# Designing a minibinder against Pseudomonas profilin

The target is profilin from Pseudomonas.

Target sequence: MTWQAYVDSSIMEKGFLAGAILGADGSLWAASPDFSLGANEQSVLAPDVDFTSLLHQDFFISGAGYKAFDVSERSLYGKAINDQNGCVVVRTTQAIVIGVYDAALTPSSAAIIIEGLADYFINLGY

Starting binder: DPAERRRFREVLADLLAYFDGLPPDEQERLARSPAFHRRIERQLRVSVLASNEDYDDRRYFDADGRMSPRFRREAERLEARLLARLAERRAAQ

Predicted structure:
């Protein structure tokens, strides 16, 4: 299965507004349409970023601002500053998995899907 | 608390729906994973924090931001319910 197929089938078909899979260095492997990354996203996507330091801080995903409401070593959860959207960012050994969601998904359901996909990649060696 | 009960029921429903979408061998592998219980705790944390954004709620968090003993017990109960539901499904084939 290609990286784009994972974005399409394991993220977008589950009801996310946007999704992406990046290499651990921040390079874009696959993404939903109109997903974009730029300089603003480096504060969370650069390889040496410590997610736990970002709790309650602002960060950017695909041009939109979020405030981190929960963090762990591998996971970053944000609530959008300008709307009711949320995001989930999870690092694995070789990848970063990103989902953006609205009220079509509960925060718990979004977390289950993205964390589960990240675990699946770890088991494949990624 | 009725809101809490609704929230935890929602988390259980979300977990069951997720497992229903997995191949049987993936379900079994995840259920046996040493990290399985941490996944349950993650989902409960996110459910509480996304709605309240409140690490000060001592029902759920201690002063250090760790899950309280009460909240951990709720996670254990939810995990037990999930495993029971998955076992019922396997028995029914």
């Amino acid at each position: 299965m290609t990286w784009q197929a994972y974005v399409d089938s394991s993220i977008m078909e589950k009801g996310f507004l946007a999704g992406a899979i990046l290499g651990a260095d921040g390079s874009l492997w696959a993404a939903s349409p109109d997903f974009s990354l730029g300089a603003n996203e480096q504060s969370v996507l650069a390889p040496d970023v410590d997610f736990t330091s970002l709790l309650h801080q602002d960060f950017f995903i695909s041009g939109a601002g979020y405030k981190a409401f929960d963090v762990s070593e591998r996971s970053l959860y944000g609530k959008a500053i300008n709307d009711q959207n949320g995001c989930v960012v999870v690092r694995t050994t070789q990848a970063i998995v990103i989902g953006v969601y609205d009220a079509a998904l509960t925060p718990s359901s979004a977390a289950i899907i993205i964390e589960g996909l990240a675990d699946y990649f770890i088991n494949l060696g990624y | 608390d009725p809101a809490e009960r609704r929230r935890f029921r929602e988390v259980l429903a979300d977990l069951l729906a997720y497992f229903d979408g997995l191949p049987p061998d993936e379900q079994e592998r995840l259920a046996r994973s040493p990290a399985f219980h941490r996944r349950i705790e993650r989902q409960l944390r996110v459910s509480v924090l996304a709605s309240n954004e409140d690490y000060d709620d001592r029902r759920y968090f201690d002063a250090d931001g760790r899950m309280s003993p009460r909240f951990r017990r709720e996670a254990e109960r939810l995990e037990a319910r999930l495993l029971a539901r998955l076992a019922e499904r396997r028995a029914a084939q």

All structures and binding outcomes here are computational predictions, and none has been measured.

## Design 1: E10Q and R42Q

Problem: The binder's E10, in helix 1, packs against the target's T106. Its R42, in helix 3, forms salt bridges with the target's D70 and E115, hydrogen-bonds to S72 and rests on Y77. What happens if both become glutamine?

Solution: The pair outperforms the start in silico and becomes the current lead. Q10 keeps the T106 contact, while Q42 only packs against and hydrogen-bonds to E115. The binder's V46 also loses the target's A111. These contacts do not explain the gain, and neither substitution can be credited alone.

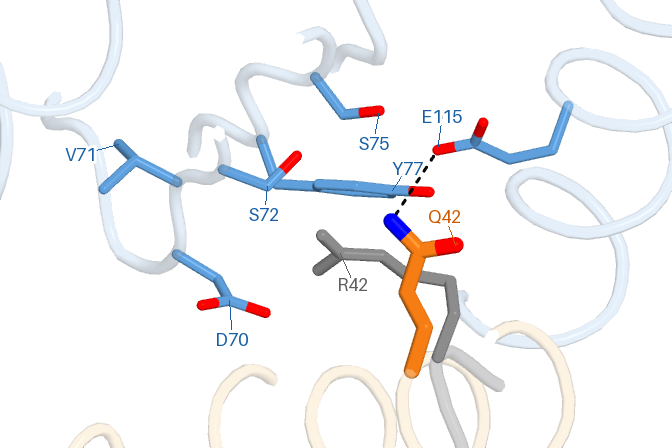
R42Q near the target's D70, S72, Y77 and E115, with the old side chain gray, the new one orange and target residues blue. In every panel, a dashed line is a polar contact in that particular model; the text goes by what most predictions agree on, which may be fewer bonds.

## Design 2: Q42I, V46K, E53W and Y55W

Problem: Binder Q42 touches the target's E115, and V46, also in helix 3, packs on F69, Y77 and P107. In the binder's loop, E53 touches target F69, while Y55 packs on target L55 and H56 and hydrogen-bonds to D70 and the F69 backbone. Can all four be replaced?

Solution: The combination is computed to be strongly unfavorable, and no reliable binding arrangement emerges. Burying lysine's charge in a nonpolar patch is one plausible cause.

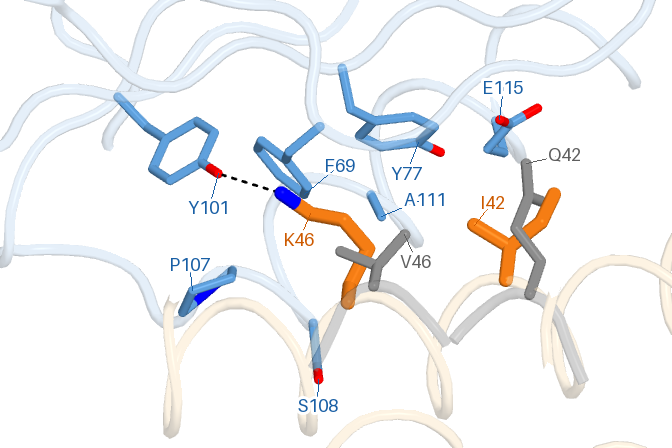
V46K and Q42I near the target's F69, Y77, P107 and E115.

## Design 3: R39G

Problem: R39, in the binder's helix 3, forms a salt bridge with the target's D119. What does removing its side chain do?

Solution: R39G is expected to reduce affinity sharply. The binder sits differently, with G39 just grazing the target's S108, A111 and I112. Losing the salt bridge may combine with glycine's tendency to loosen helices.

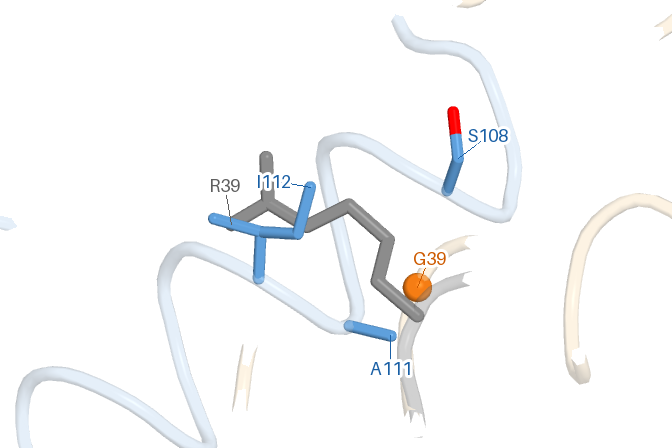
R39G near the target's S108, A111 and I112, with the old binder overlaid on the new pose.

## Design 4: Y18F and Q42R

Problem: Binder Y18, in helix 1, leans on the target's I112, and Q42 hydrogen-bonds to E115. How does the binder fare without the tyrosine hydroxyl and with arginine restored?

Solution: It underperforms the current lead in silico. F18 still meets I112, and R42 regains the target's D70, S72 and Y77 but does not engage E115. Either the missing hydroxyl or the lost E115 contact could be responsible.

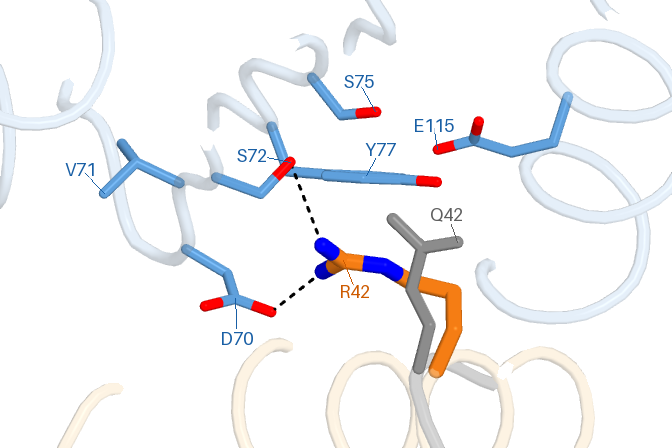
Q42R near the target's D70, S72, Y77 and E115.

## Design 5: V11I

Problem: V11, in the binder's helix 1, only brushes the target's S108. Does one extra methyl group matter?

Solution: It is expected to hurt considerably. I11 touches S108 just as lightly, so the contacts offer no explanation.

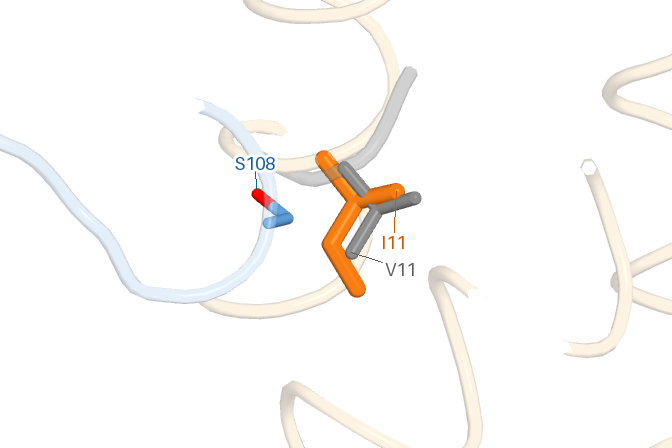
V11I beside the target's S108.

## Design 6: L49M

Problem: L49, in the binder's helix 3, packs against the target's strand residues F69 and D70. What does a flexible methionine do here?

Solution: A large drop in affinity is predicted. M49 keeps F69 but loses D70, and the binder's Y55 parts from the target's L55. Branched leucine probably fills this space better and helps seat the nearby loop.

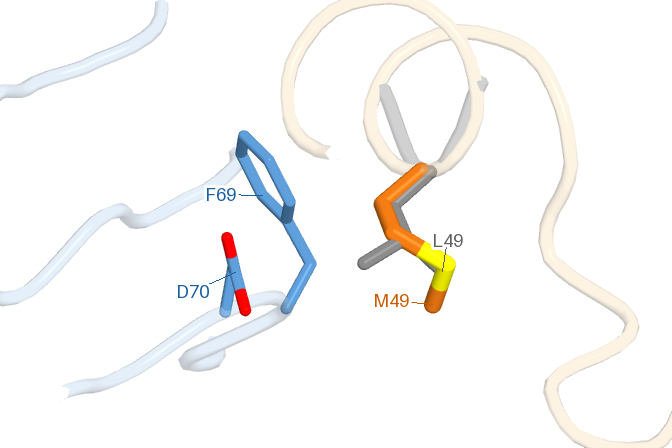
L49M beside the target's F69 and D70.

## Design 7: Q42R and A50L

Problem: Binder Q42 contacts the target's E115, while A50, further along helix 3, nestles against F69 and P107. What follows from enlarging both?

Solution: This design badly underperforms in silico. R42 trades E115 for the target's D70, S72 and Y77, and L50 reaches no new partners. Leucine may crowd a space suited to alanine, though its effect is not isolated.

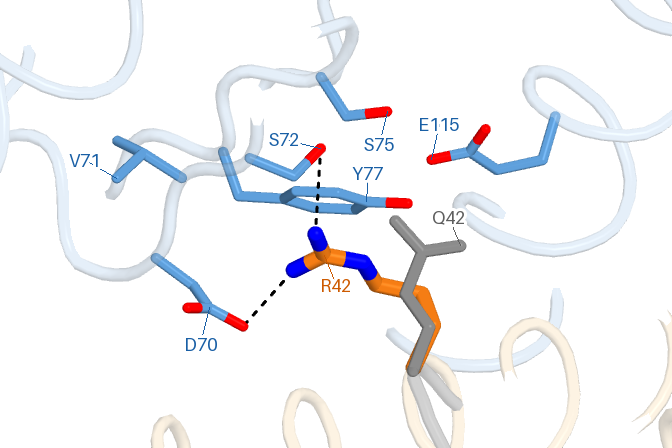
Q42R among the target's D70, S72, Y77 and E115.

## Design 8: D14F, R45E, L49R and Y55D

Problem: Binder D14, in helix 1, hydrogen-bonds to the target's T106, S108 and S109 backbone. R45, in helix 3, forms a salt bridge with target D70, and L49 and Y55 contact both F69 and D70. What if each changes its chemical character?

Solution: The set is computed to be highly unfavorable, leaving no dependable model of the complex. Phenylalanine cannot make aspartate's hydrogen bonds, and the acids at binder positions 45 and 55 may repel D70. The blame cannot be divided.

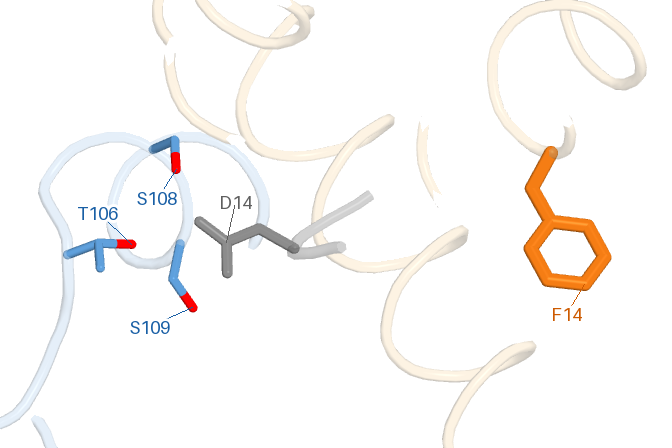
D14F near the target's T106, S108 and S109, with the variant overlaid on the earlier pose.

## Design 9: R29D

Problem: R29, in the binder's helix 2, makes glancing contact with the target's N123. What does reversing its charge do?

Solution: The reversal is expected to reduce affinity. D29 has no lasting target contact. Its negative charge may be unwelcome near the target helix that carries E115 and D119.

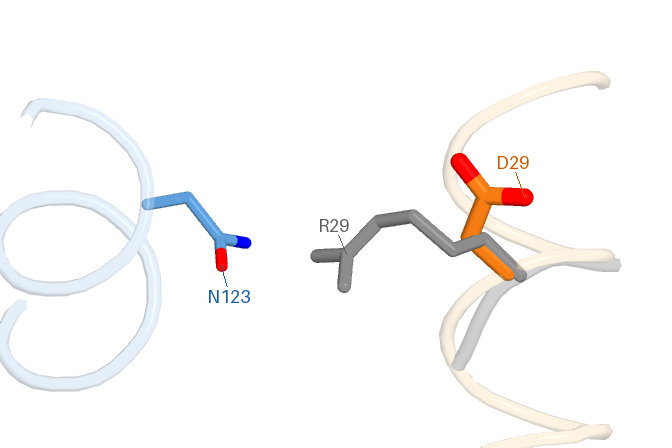
R29D near the target's N123.

## Design 10: V46F

Problem: The binder's V46 sits among the target's F69, Y77 and P107. How does an aromatic ring fare there?

Solution: V46F is computed to be very unfavorable. F46 keeps F69 and Y77 but exchanges P107 for A111. Binder Y18, R39 and E53 gain packing on target G116, E115 and K79, respectively, while binder Q10 loses T106 and Q43 loses A111. The ring probably overfills the site and shifts the helices.

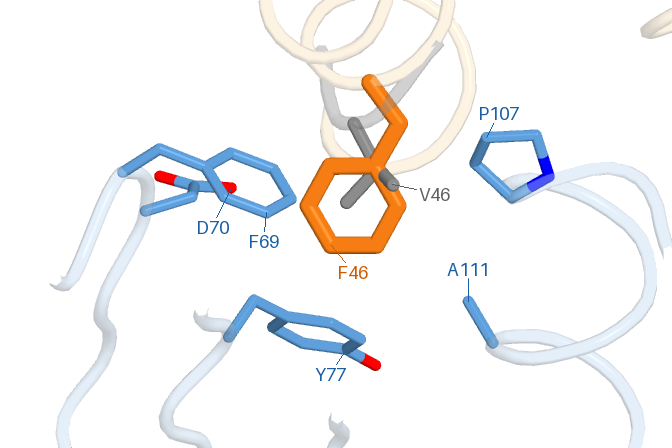
V46F among the target's F69, Y77, P107 and A111.

## Design 11: A31V

Problem: A31, in the binder's helix 2, has no consistent contact with the target. Does valine make a difference?

Solution: A31V is expected to enhance affinity, and this design becomes the current lead. V31 also stays off the target, but binder D14 gains a hydrogen bond to target S109, and Y18 gains packing on I113. The effect is presumably indirect, perhaps through the positioning of helix 1.

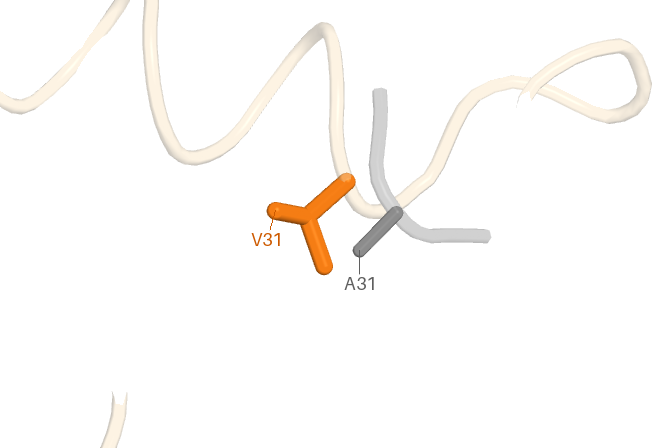
A31V, with no target residue near enough to draw.

## Design 12: R39V

Problem: In the current lead, binder R39 pairs with the target's D119 and packs on E115, but also lies near the target's positively charged R74. How does valine compare?

Solution: Valine underperforms in silico. V39 makes no stable target contact, so losing the salt bridge and packing apparently outweighs any relief from repulsion.

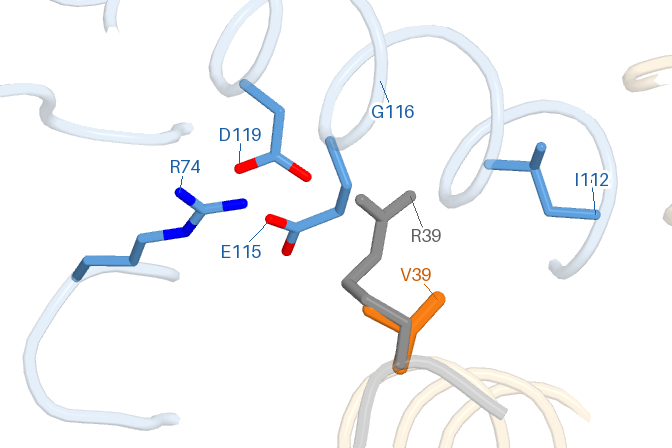
R39V near the target's R74, E115 and D119.

## Design 13: L30N and L49S

Problem: Binder L30, in helix 2, grazes the target's D119, and L49 packs on F69 and D70. What if both turn polar?

Solution: The pair is expected to hurt substantially. N30 loses touch with the target, while S49 packs against and hydrogen-bonds to D70 but leaves F69. Binder Q10, Y18 and Q42 also lose packing on target T106, I113 and E115, respectively. The new bond seems a poor substitute for leucine's fit, and N30 may also disturb the fold.

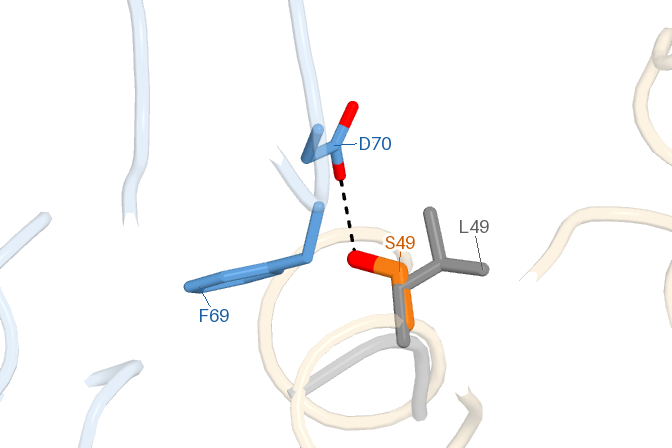
L49S beside the target's F69 and D70.

## Design 14: R39V, Q42R, Q43A and S47Q

Problem: Along the binder's helix 3, R39 contacts the target's D119 and E115, and Q42 contacts E115. Q43 packs on target A111 and I112 and hydrogen-bonds to the I112 backbone, while S47 has no regular partner. What comes of changing them together?

Solution: The combination is computed to be favorable, and all four substitutions enter the current lead. V39 packs on the target's I112 and E115, and A43 on S108 and I112. R42 now forms salt bridges with both D70 and E115 while contacting S72 and Y77. Q47 hydrogen-bonds to the side chain and backbone of S108. Binder V11 also settles onto S108, although E53 leaves target F69.

Smaller residues at 39 and 43 may let the helix sit closer. No substitution can take sole credit, but since R39V alone is predicted to hurt, context seems to matter.

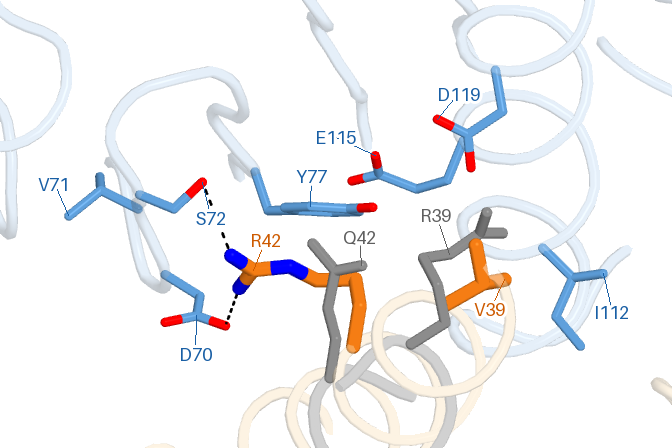
Q42R and R39V near the target's D70, Y77, I112, E115 and D119.

## Design 15: R42E and R45F

Problem: Binder R42 pairs with the target's D70 and E115, and R45 also pairs with D70. What happens with an acid and an aromatic ring in their places?

Solution: Predicted affinity falls steeply, and no convincing complex is found. Both positive charges are gone, and E42 would probably be repelled by the acids that arginine attracts.

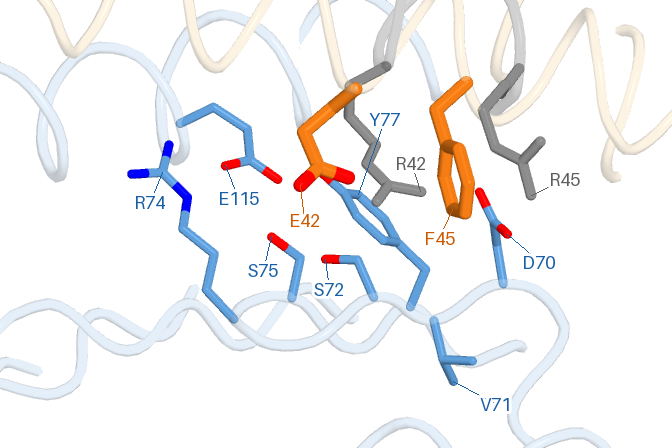
R42E and R45F near the target's D70, Y77 and E115, with the variant overlaid on the earlier pose.

## Design 16: E26R

Problem: E26, in the binder's helix 2, lightly touches the target's Y120. How does arginine fare here?

Solution: The substitution is computed to be roughly neutral and is not kept. R26 packs on Y120, but binder V39 loses its contact with target E115, so the changes may cancel.

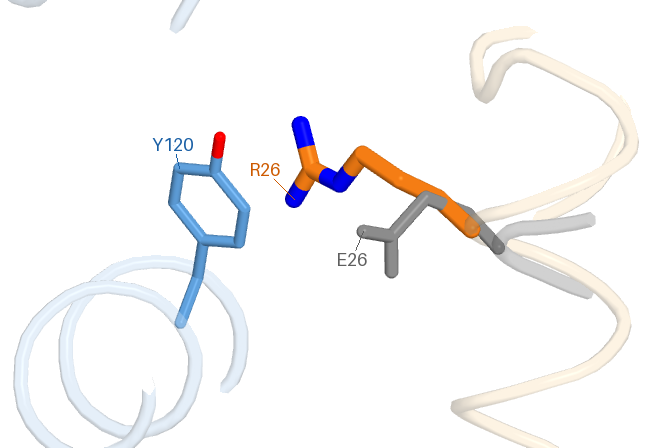
E26R beside the target's Y120.

## Design 17: Y18I and V46L

Problem: Binder Y18 covers the target's I112 and I113, and V46 fits among F69, Y77 and P107. Are these nonpolar replacements interchangeable with them?

Solution: The design underperforms heavily in silico. I18 keeps I112 but exchanges I113 for the target's S109, and L46 adds D70. Binder V11 and A50 lose packing on target S108 and F69, respectively, and Q47 loses its bond to the S108 backbone. As with V46F, extra bulk may displace helix 3, though Y18I could contribute.

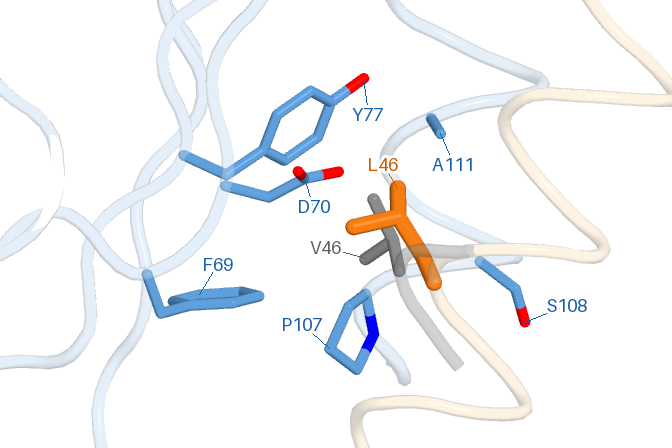
V46L among the target's F69, D70, Y77 and P107.

## Design 18: G21K, E26K, A43R and R45E

Problem: Binder G21, in helix 1, skims the target's K14, and E26 skims Y120. A43 packs on target S108 and I112, and R45 pairs with D70. What does this redistribution of charge do?

Solution: It is expected to hurt severely, and no trustworthy binding geometry results. E45 may repel D70, R43 may be too bulky, and K21 may put like charge beside target K14. These effects cannot be separated.

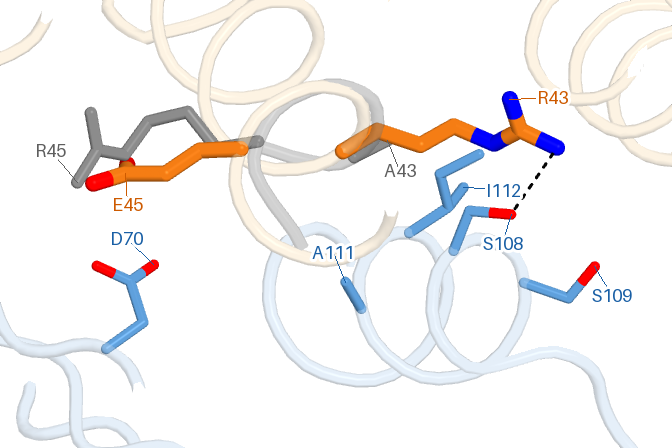
A43R and R45E near the target's D70, S108 and I112.

## What this target wants from a binder

Design 14 is the best overall. It far outperforms the start in silico and has a confidently predicted interface. It carries E10Q, A31V, R39V, Q43A and S47Q, with the original R42 restored.

Final binder: DPAERRRFRQVLADLLAYFDGLPPDEQERLVRSPAFHRVIERALRVQVLASNEDYDDRRYFDADGRMSPRFRREAERLEARLLARLAERRAAQ

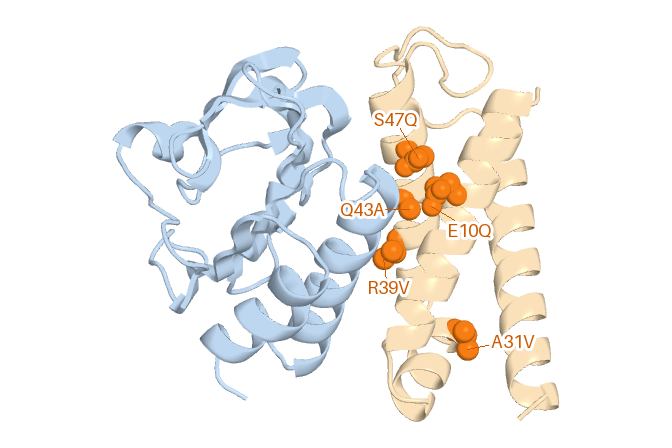
The final complex, with the target pale blue, the binder pale orange and side chains that differ from the start as orange spheres.

The predictions favor a closely fitted helix 3, with binder V46, L49 and A50 against the target patch formed by F69, Y77 and P107. Binder L15 and Y18, together with compact V39 and A43, supply packing around target I112, although V39 is favored only alongside its accompanying substitutions.

Polar partners complete the modelled interface. The target's acidic D70 and E115 suit arginine at binder position 42, although glutamine also works in one context, and D70 pairs with R45 too. Binder D14 and Q47 supply hydrogen bonds along the target's T106 to S109 stretch. In the binder's loop, Y55 hydrogen-bonds to target D70 and E53 pairs with K79.

The predictions argue against extra bulk at binder positions 11 and 46, replacing L49, glycine at 39 and aspartate at 29. Less certainly, because these come with other substitutions, they disfavor enlarging A50, replacing Y18 and placing acids opposite the target's D70. Overall they favor a snug fit and matched charges over larger side chains.